# Reading a Nanobody Interface, Change by Change

The target is an AraC/XylS family transcriptional regulator from Enterobacteriaceae, possibly a single domain of it.

Target sequence: MRARCSSSGSRICPAQVRQLIMLSPAQAWSVSRVAKMLFLGESTLRRRLQQESQSFRQIVEEVRMAHALGQLQTTSRPIGEIAQNSGYQSGSRFTARFRQHYGLLPKHVR

Starting nanobody, the first parent sequence, numbered straight along the chain: QVQLQESGGGLVQAGGSLRLSCAVSGITDSNYLSYWYRQAPGKQRELVAIIGSGPHDFYADSAKGRFTISRDNTKNTVYLQMDNLKPEDTAVYYCNAEDRGRRYWGQGTQVTVSS

Backbone model:
Amino acid sequence: MRARCSSSGSRICPAQVRQLIMLSPAQAWSVSRVAKMLFLGESTLRRRLQQESQSFRQIVEEVRMAHALGQLQTTSRPIGEIAQNSGYQSGSRFTARFRQHYGLLPKHVR
Amino acid sequence: QVQLQESGGGLVQAGGSLRLSCAVSGITDSNYLSYWYRQAPGKQRELVAIIGSGPHDFYADSAKGRFTISRDNTKNTVYLQMDNLKPEDTAVYYCNAEDRGRRYWGQGTQVTVSS
Repeated sequence: MRARCSSSGSRICPAQVRQLIMLSPAQAWSVSRVAKMLFLGESTLRRRLQQESQSFRQIVEEVRMAHALGQLQTTSRPIGEIAQNSGYQSGSRFTARFRQHYGLLPKHVR
Repeated sequence: QVQLQESGGGLVQAGGSLRLSCAVSGITDSNYLSYWYRQAPGKQRELVAIIGSGPHDFYADSAKGRFTISRDNTKNTVYLQMDNLKPEDTAVYYCNAEDRGRRYWGQGTQVTVSS
């Protein structure tokens, strides 16, 4: 069960990090970059995510996979192009991570 | 050289609206991220909104539903439309841009919301 995010509008929670990654899922995202955007120390950001039982890497992958699924279901773009637009440089790695995340191959959700 | 100049701040009654502008020059990357931050007296500077080249924008929880960030690429200007303003929105608002890993700041514009 995930820990509850603070109800104050000034506290950082996983949903806000998710929104930041959604700005451009394919960009090179790091804890350092997001911490700078939020005027936080890196260790503070990691600790706040851990308090919510989340990791930065999981959030990035979750956003990238949701973005990829949306493109697979709404466009006819080649799967390799969708992989790149979702931040994966290798189509085979994308396919493996997508199957691990959703239990289906990318071609099977179109 | 990157330069940012904010304008549009002022005094407004609670429930009112303001539109802040940030004139941007010297940016070479068309995919740059633009930010609005604010800092109230005695508080840390906090992120308000971000706009990039993609279809999604970021809003802090305090801004969602009331503030809208936008960008006019023909004028190289970033806007923050602020509606239903509250006294707790009183702050200096700063425009910021990130270009090729470097962050550039404007001078800030004062927004004061009276009850």

The structures and binding effects described here are plausible, but all are computed predictions and none has been measured.

## CDR2 against Leu23 and its neighbors

Give me a call on G54I, D57I and F58M, made together in the parent sequence: keep, cut, or indifferent?

Cut; predicted binding is far worse. In the parent, the binder's Phe58 lies across the target's Gln16, Gln19, Leu20 and Leu23, while Gly54 and Asp57 only graze Leu23. The model finds no reliable placement for the variant, so there are no new contacts to read. Methionine lacks phenylalanine's aromatic ring, which may matter here, but the three changes can't be separated. The parent stays.

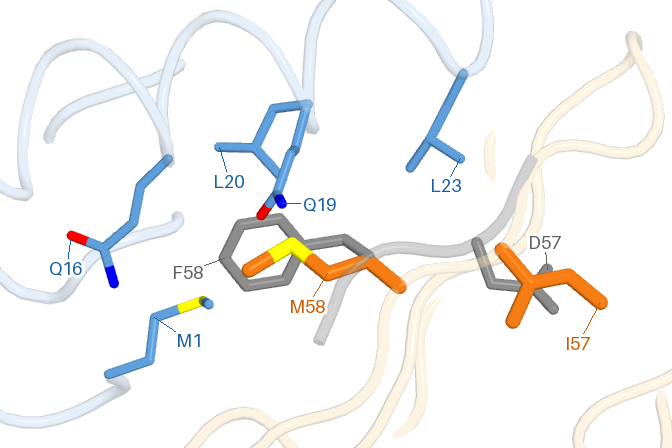
Close-up of F58M and D57I near the target's Gln16, Gln19, Leu20 and Leu23, with the old side chains gray, the new ones orange and the target's residues blue. Here and below, any dashes link polar atoms that lie close in one sampled model; some don't hold up in repeat predictions, and the text doesn't count them.

Is the trio L33E, G54N and H56D a neutral change as far as binding goes?

No, it's detrimental, and the predicted loss is large. The binder's Leu33, in CDR1, lightly touches the target's Arg33 and Met37; in CDR2, Gly54 brushes Leu23 and His56 rests on Met22. Again the variant has no dependable modelled pose. One likely problem is the negative charge that Glu33 and Asp56 bring close to nonpolar side chains, though the trial can't say which change does the harm. The parent is unchanged.

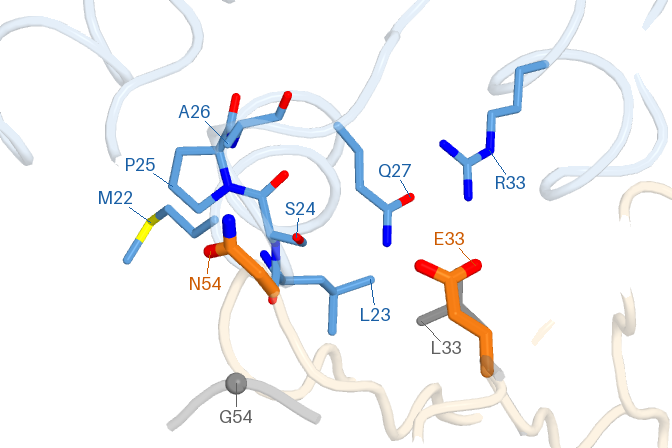
Close-up of L33E and G54N, with the variant laid onto the earlier design's pose, near the target's Leu23, Gln27 and Arg33.

We are trying to decide which designs to keep, so should the variant with G52S, D57T and F58Y bind the target worse than the parent sequence?

No, it is predicted to bind far better, and it becomes the new parent. Tyr58 still covers the target's Gln19, Leu20 and Leu23, though not Gln16. Ser52 and Thr57 touch Leu23 lightly. Nearby, the binder's Leu33 and His56 now pack against Leu23, with His56 leaving Met22. Tyrosine keeps the ring and adds a polar hydroxyl, which plausibly suits a patch of mixed glutamines and leucines. Still, the gain belongs to all three changes together.

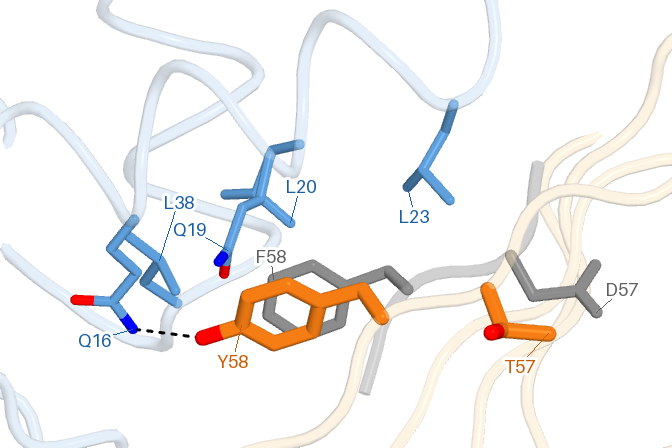
Close-up of F58Y and D57T near the target's Gln19, Leu20 and Leu23.

Evaluate H56V with Y58W: better binder, worse binder, or equivalent?

Worse binder, by the model's estimate. Yet the contacts look richer: Trp58 keeps Tyr58's three partners, adds Leu38, and its side chain hydrogen-bonds to the backbone of Gln16. Val56 stays on Leu23, as His56 did, and the side chain of the binder's Ser52 gains a hydrogen bond to Leu23's backbone. Nothing in these contacts explains the drop. The parent keeps His56 and Tyr58.

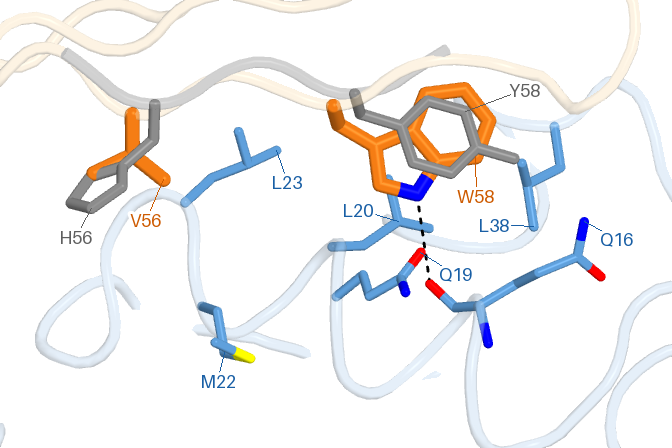
Close-up of Y58W and H56V near the target's Gln16, Leu20, Leu23 and Leu38.

Would H56R be a step backward for this binder?

No, a step forward: predicted binding improves, and Arg56 joins the parent sequence. His56 only packs on the target's Leu23. Arg56 does that too, and its side chain also hydrogen-bonds to the backbone of Met22. Ser52 gains a side-chain hydrogen bond to Leu23's backbone, while the binder's Leu33 gives up its packing there. Since this change stands alone, the gain is its own; a long side chain that can both pack and hydrogen-bond probably accounts for it.

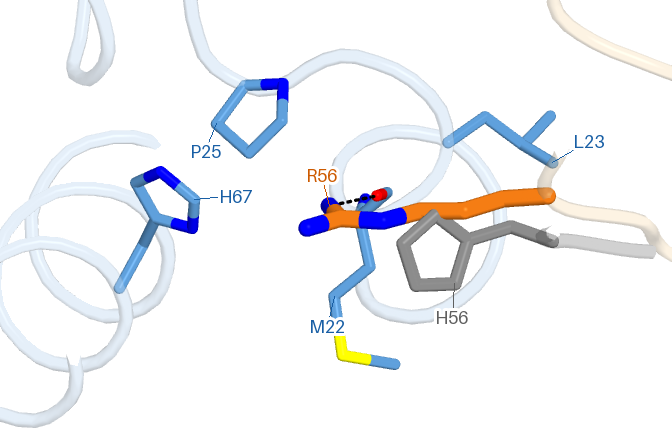
Close-up of H56R near the target's Met22, Leu23 and Pro25.

## Where CDR2 and CDR3 share the work

What's the effect of R56A, T57L and E98Q together on binding to the target?

Negative, and strongly so in the prediction. Arg56 holds Met22's backbone and Leu23, Thr57 grazes Leu23, and Glu98, in CDR3, forms a salt bridge with the target's Arg33. The variant gets no trustworthy pose. Alanine is too short to replace arginine's contacts, and neutral glutamine can't form a salt bridge, so either loss may contribute. The parent stands.

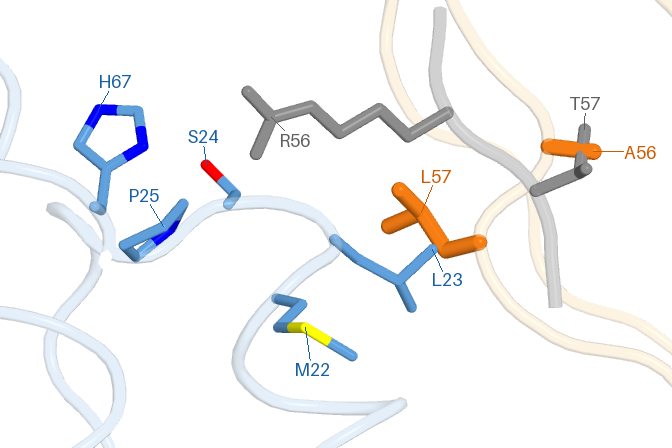
Close-up of R56A and T57L, with the variant laid onto the earlier design's pose, near the target's Met22, Leu23 and Pro25.

Give me a call on R56I, T57F and R103F: keep, cut, or indifferent?

Cut; the model expects far worse binding. Ile56 still packs on Leu23 but loses the hydrogen bond to Met22, which its hydrocarbon side chain can't make. Phe57 touches Leu23 as lightly as Thr57 did. In CDR3, Arg103 merely skims the target's Lys36 and Met37, whereas Phe103 packs on Met37. Meanwhile Ser52 loses both its hydrogen bond and its packing at Leu23. The blame can't be divided among the three, and the parent is retained.

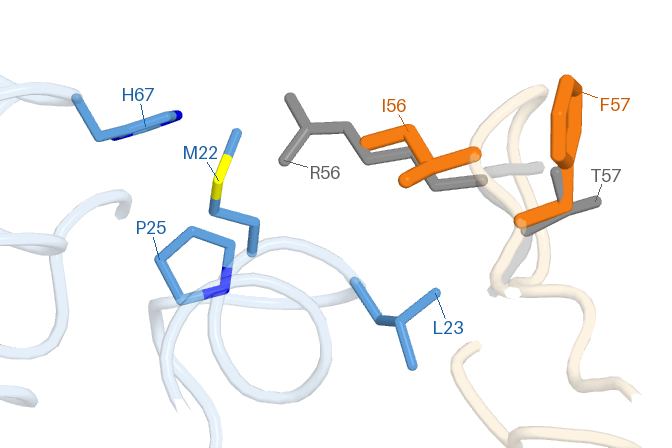
Close-up of R56I and T57F near the target's Met22, Leu23 and Pro25.

Is S52F a neutral change as far as binding goes?

No, it's detrimental, with a large predicted loss from this change alone. Ser52 packs on Leu23 and hydrogen-bonds to its backbone; Phe52 packs on Leu23 and Ser24 instead. Around it, Arg56 switches its hydrogen bond from Met22's backbone to Leu23's, Ile50 loses Leu23, and the backbone of the binder's Asn31 loses a hydrogen bond to Gln27. Leu47 reaches Leu38 and Arg103 bonds to Lys36's backbone, evidently without making up the difference. The bulky ring probably crowds a spot suited to a small residue. Ser52 remains in the parent.

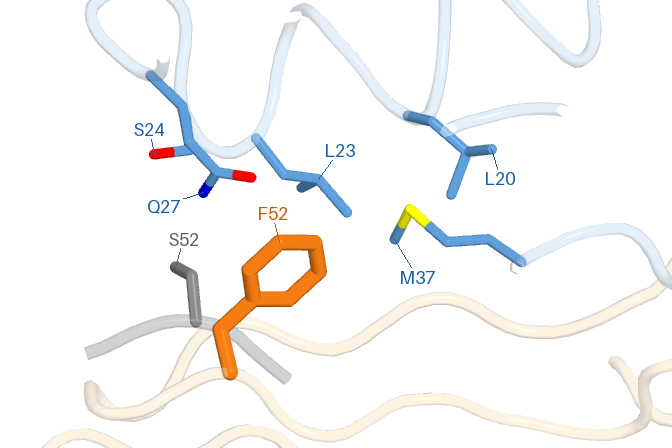
Close-up of S52F near the target's Leu20, Leu23, Ser24 and Met37.

We are still deciding which designs to keep, so should the variant with R56Y and R103S bind worse than the parent sequence?

Yes, far worse, according to the prediction. Tyr56 packs on Leu23 but does not keep arginine's hydrogen bond to Met22's backbone. Ser103 has no steady contact where Arg103 skimmed Lys36 and Met37, perhaps because it is so much shorter. Ser52 also loses its hydrogen bond to Leu23. The two changes share the result, and the parent carries on.

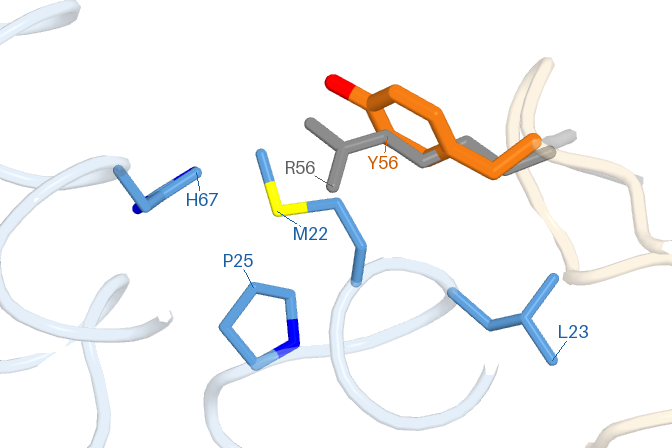
Close-up of R56Y near the target's Met22, Leu23 and Pro25.

## The floor of CDR2 and the charged edge

Evaluate I50L: better binder, worse binder, or equivalent?

Worse binder, the model predicts. Ile50, in CDR2, packs on the target's Leu23, and so does Leu50. The differences lie nearby: Ser52 loses its packing and hydrogen bond at Leu23, and Asn31's backbone loses Gln27, while Leu47 gains Leu38 and Arg103 gains Lys36's backbone. The two side chains are equally greasy but branch differently, so shape probably matters here. Ile50 stays in the parent.

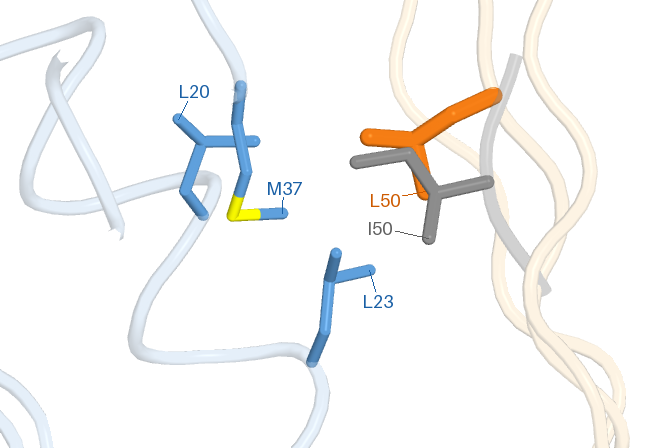
Close-up of I50L near the target's Leu20, Leu23 and Met37.

Would E98F with R103D be a step backward for this binder?

Yes, predicted binding worsens greatly. Phe98 packs on the target's Gln27 and Arg33 in place of Glu98's salt bridge to Arg33. Asp103 forms salt bridges of its own with Arg33 and Lys36, and Leu33 gains Trp29. But the binder's Tyr37 loses its hydrogen bond to Met37's backbone, and Trp105 comes off Phe39. Moving the negative charge from 98 to 103 apparently doesn't repay those losses, though the pair can't be untangled. The parent is kept.

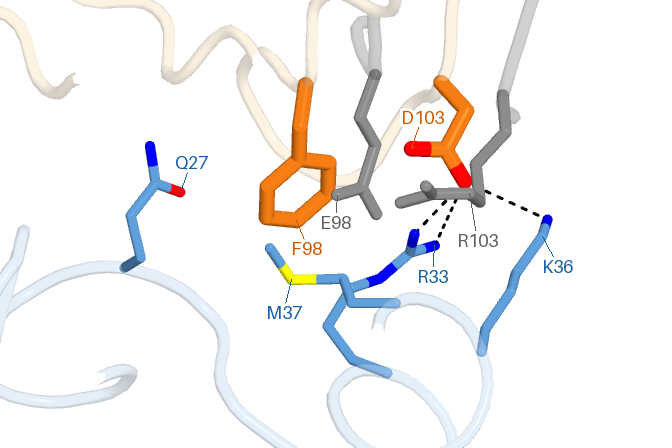
Close-up of E98F and R103D near the target's Gln27, Arg33, Lys36 and Met37.

What's the effect of S52K on binding to the target?

Negative; this single change brings a large predicted loss. Lys52 has no steady contact with the target, so Ser52's packing and hydrogen bond at Leu23 are gone. The whole modelled pose shifts, and Asn31's backbone loses Gln27. A long, charged side chain seems ill suited to this small site beside a leucine. The parent holds on to Ser52.

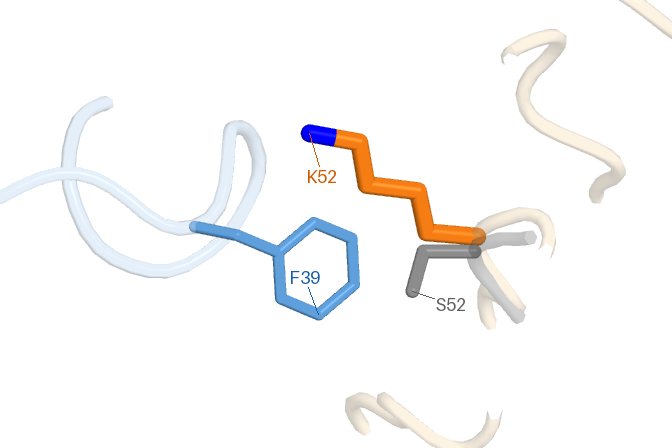
Close-up of S52K, with the old binder laid onto the new pose, near the target's Phe39.

Give me a call on I50L with R103I: keep, cut, or indifferent?

Cut; predicted binding is far worse. Ile50 packs on Leu23 and Arg103 skims Lys36 and Met37 in the parent, but the variant has no reliable pose to compare. I50L alone is predicted to be worse by a smaller margin, which hints that R103I adds harm without proving it. Neither change is carried forward.

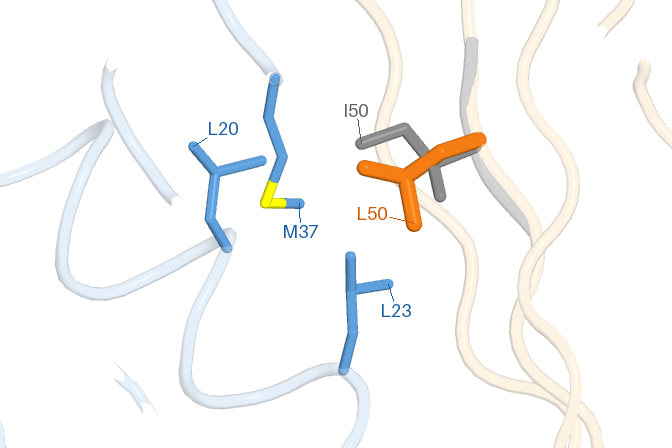
Close-up of I50L, with the variant laid onto the earlier design's pose, near the target's Leu20, Leu23 and Met37.

## CDR1 and its partners

Is N31G with R56K a neutral change as far as binding goes?

No, it's detrimental in the prediction, though not among the large losses. Gly31 keeps the backbone hydrogen bond to the target's Gln27. Lys56 keeps both the packing on Leu23 and the side-chain hydrogen bond to Met22's backbone. With every listed contact preserved, the contacts leave the drop unexplained. The parent keeps Asn31 and Arg56.

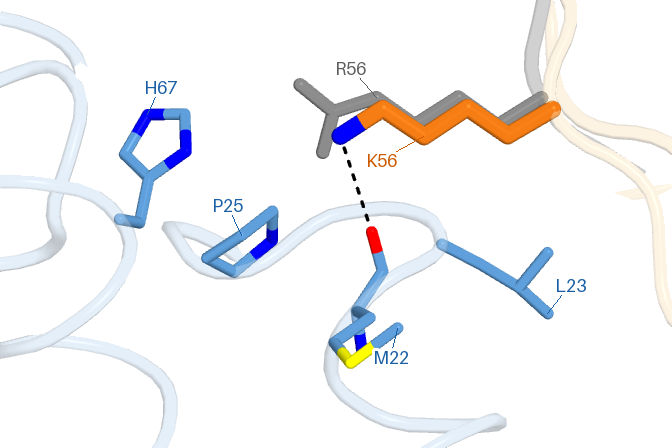
Close-up of R56K near the target's Met22, Leu23 and Pro25.

With designs still to be sorted, should the Y35E variant bind the target worse than the parent sequence?

Yes, far worse, the model says. Tyr35, in CDR1, packs on the target's Met37; Glu35 gives that up for a salt bridge with Arg33. Leu33 gains Ser24 and Trp29, and Glu46 gains Phe39. Against that, Tyr37 loses Met37's backbone, Arg45 loses Phe39, and Asn31's backbone loses Gln27. A charged side chain is likely a poor replacement for an aromatic one facing methionine. Tyr35 stays.

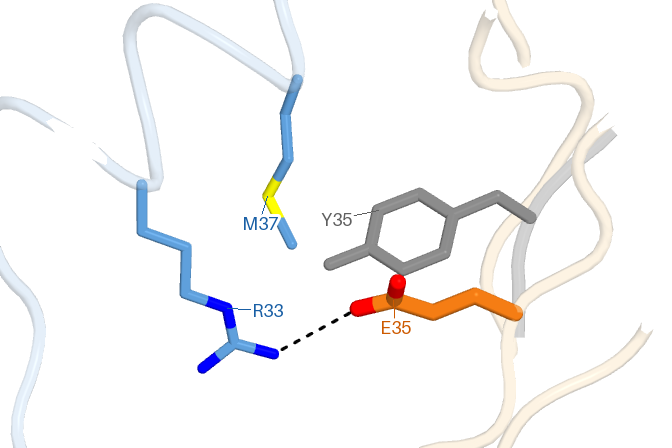
Close-up of Y35E near the target's Arg33 and Met37.

Evaluate L33W with R103W: better binder, worse binder, or equivalent?

Better binder, as predicted, and both changes enter the parent sequence. Leu33 makes only light contacts, whereas Trp33 packs on the target's Leu23, Ser24, Trp29 and Met37. Trp103 packs on Lys36 and Met37, which Arg103 only skimmed. The cost is Asn31's hydrogen bond to Gln27 and Ser52's contacts with Leu23. Broad aromatic side chains probably cover this largely nonpolar surface well, but the trial doesn't show how much each one gives.

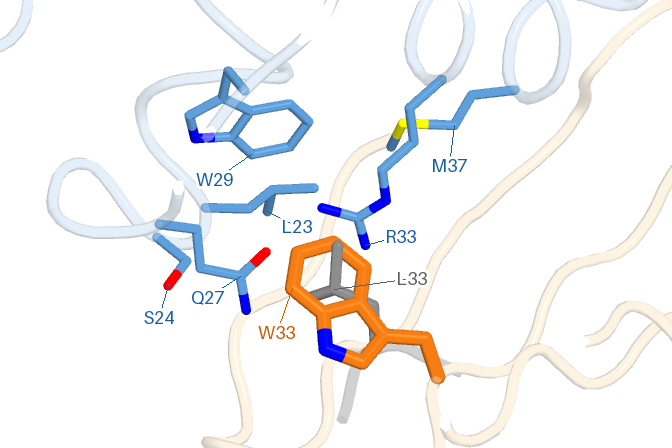
Close-up of L33W near the target's Leu23, Ser24, Trp29 and Met37.

Would W33I with Y58S be a step backward for this binder?

Yes, predicted binding falls far below the parent's. Trp33 covers Leu23, Ser24, Trp29 and Met37, and Tyr58 covers Gln19, Leu20 and Leu23. The variant has no dependable pose. Both changes remove an aromatic ring and leave a smaller side chain, so lost coverage is a fair inference, with the shares unknown. The parent keeps Trp33 and Tyr58.

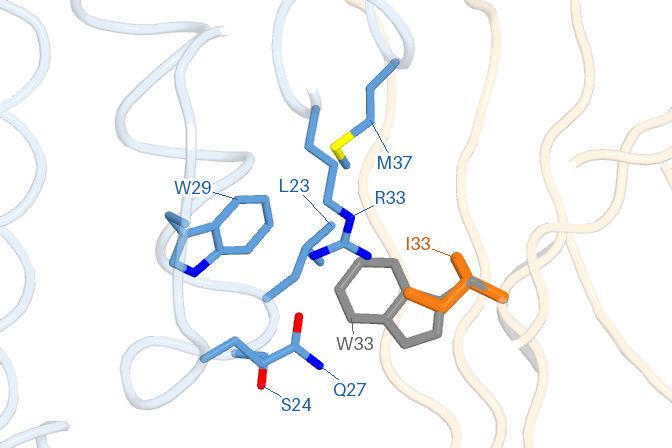
Close-up of W33I, with the variant laid onto the earlier design's pose, near the target's Leu23, Ser24, Trp29 and Met37.

The overall best is therefore the parent carrying L33W, G52S, H56R, D57T, F58Y and R103W, predicted to bind far better than the starting nanobody.

Final sequence: QVQLQESGGGLVQAGGSLRLSCAVSGITDSNYWSYWYRQAPGKQRELVAIISSGPRTYYADSAKGRFTISRDNTKNTVYLQMDNLKPEDTAVYYCNAEDRGRWYWGQGTQVTVSS

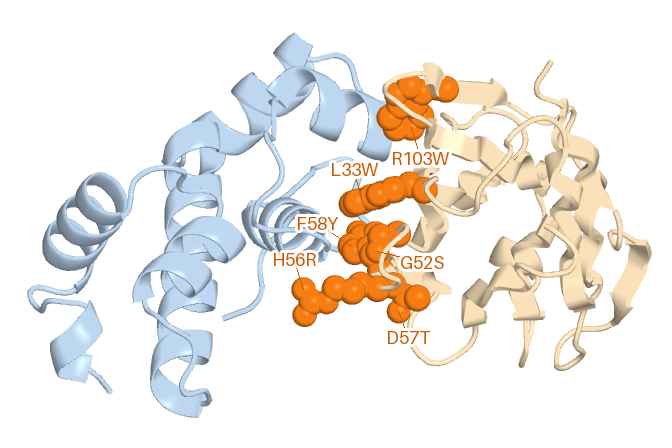
The whole final complex, with the target pale blue, the binder pale orange, and the side chains that differ from the start shown as orange spheres.

## What this target wants from a binder

The predictions favor a binder that covers the target's Leu23 and Met37 with well-shaped, mostly aromatic side chains and places a few polar groups around them.

At position 58, they favor tyrosine over Gln19, Leu20 and Leu23; the methionine, tryptophan and serine versions all fare worse, though always alongside other changes. At 56, arginine has the clearest support, since H56R helps by itself. Packing on Leu23 is not enough there, and even lysine, with the same contacts, comes out worse when paired with N31G.

Position 52 favors a small serine: phenylalanine and lysine each cause a large loss alone. Position 50 favors isoleucine over leucine, and 35 favors tyrosine over glutamate. Tryptophan at 33 and 103 is favored as a pair. Glu98 is worth keeping for its salt bridge with Arg33, although it is only ever replaced in company. Tyr37, Arg45 and Trp105 also line the final interface, around Met37 and Phe39, but no trial changes them.

What to avoid is bulk or charge at 52, a negative charge in place of Tyr35, and trust in contact lists alone: several variants gain packing, hydrogen bonds or salt bridges and are still predicted to bind worse.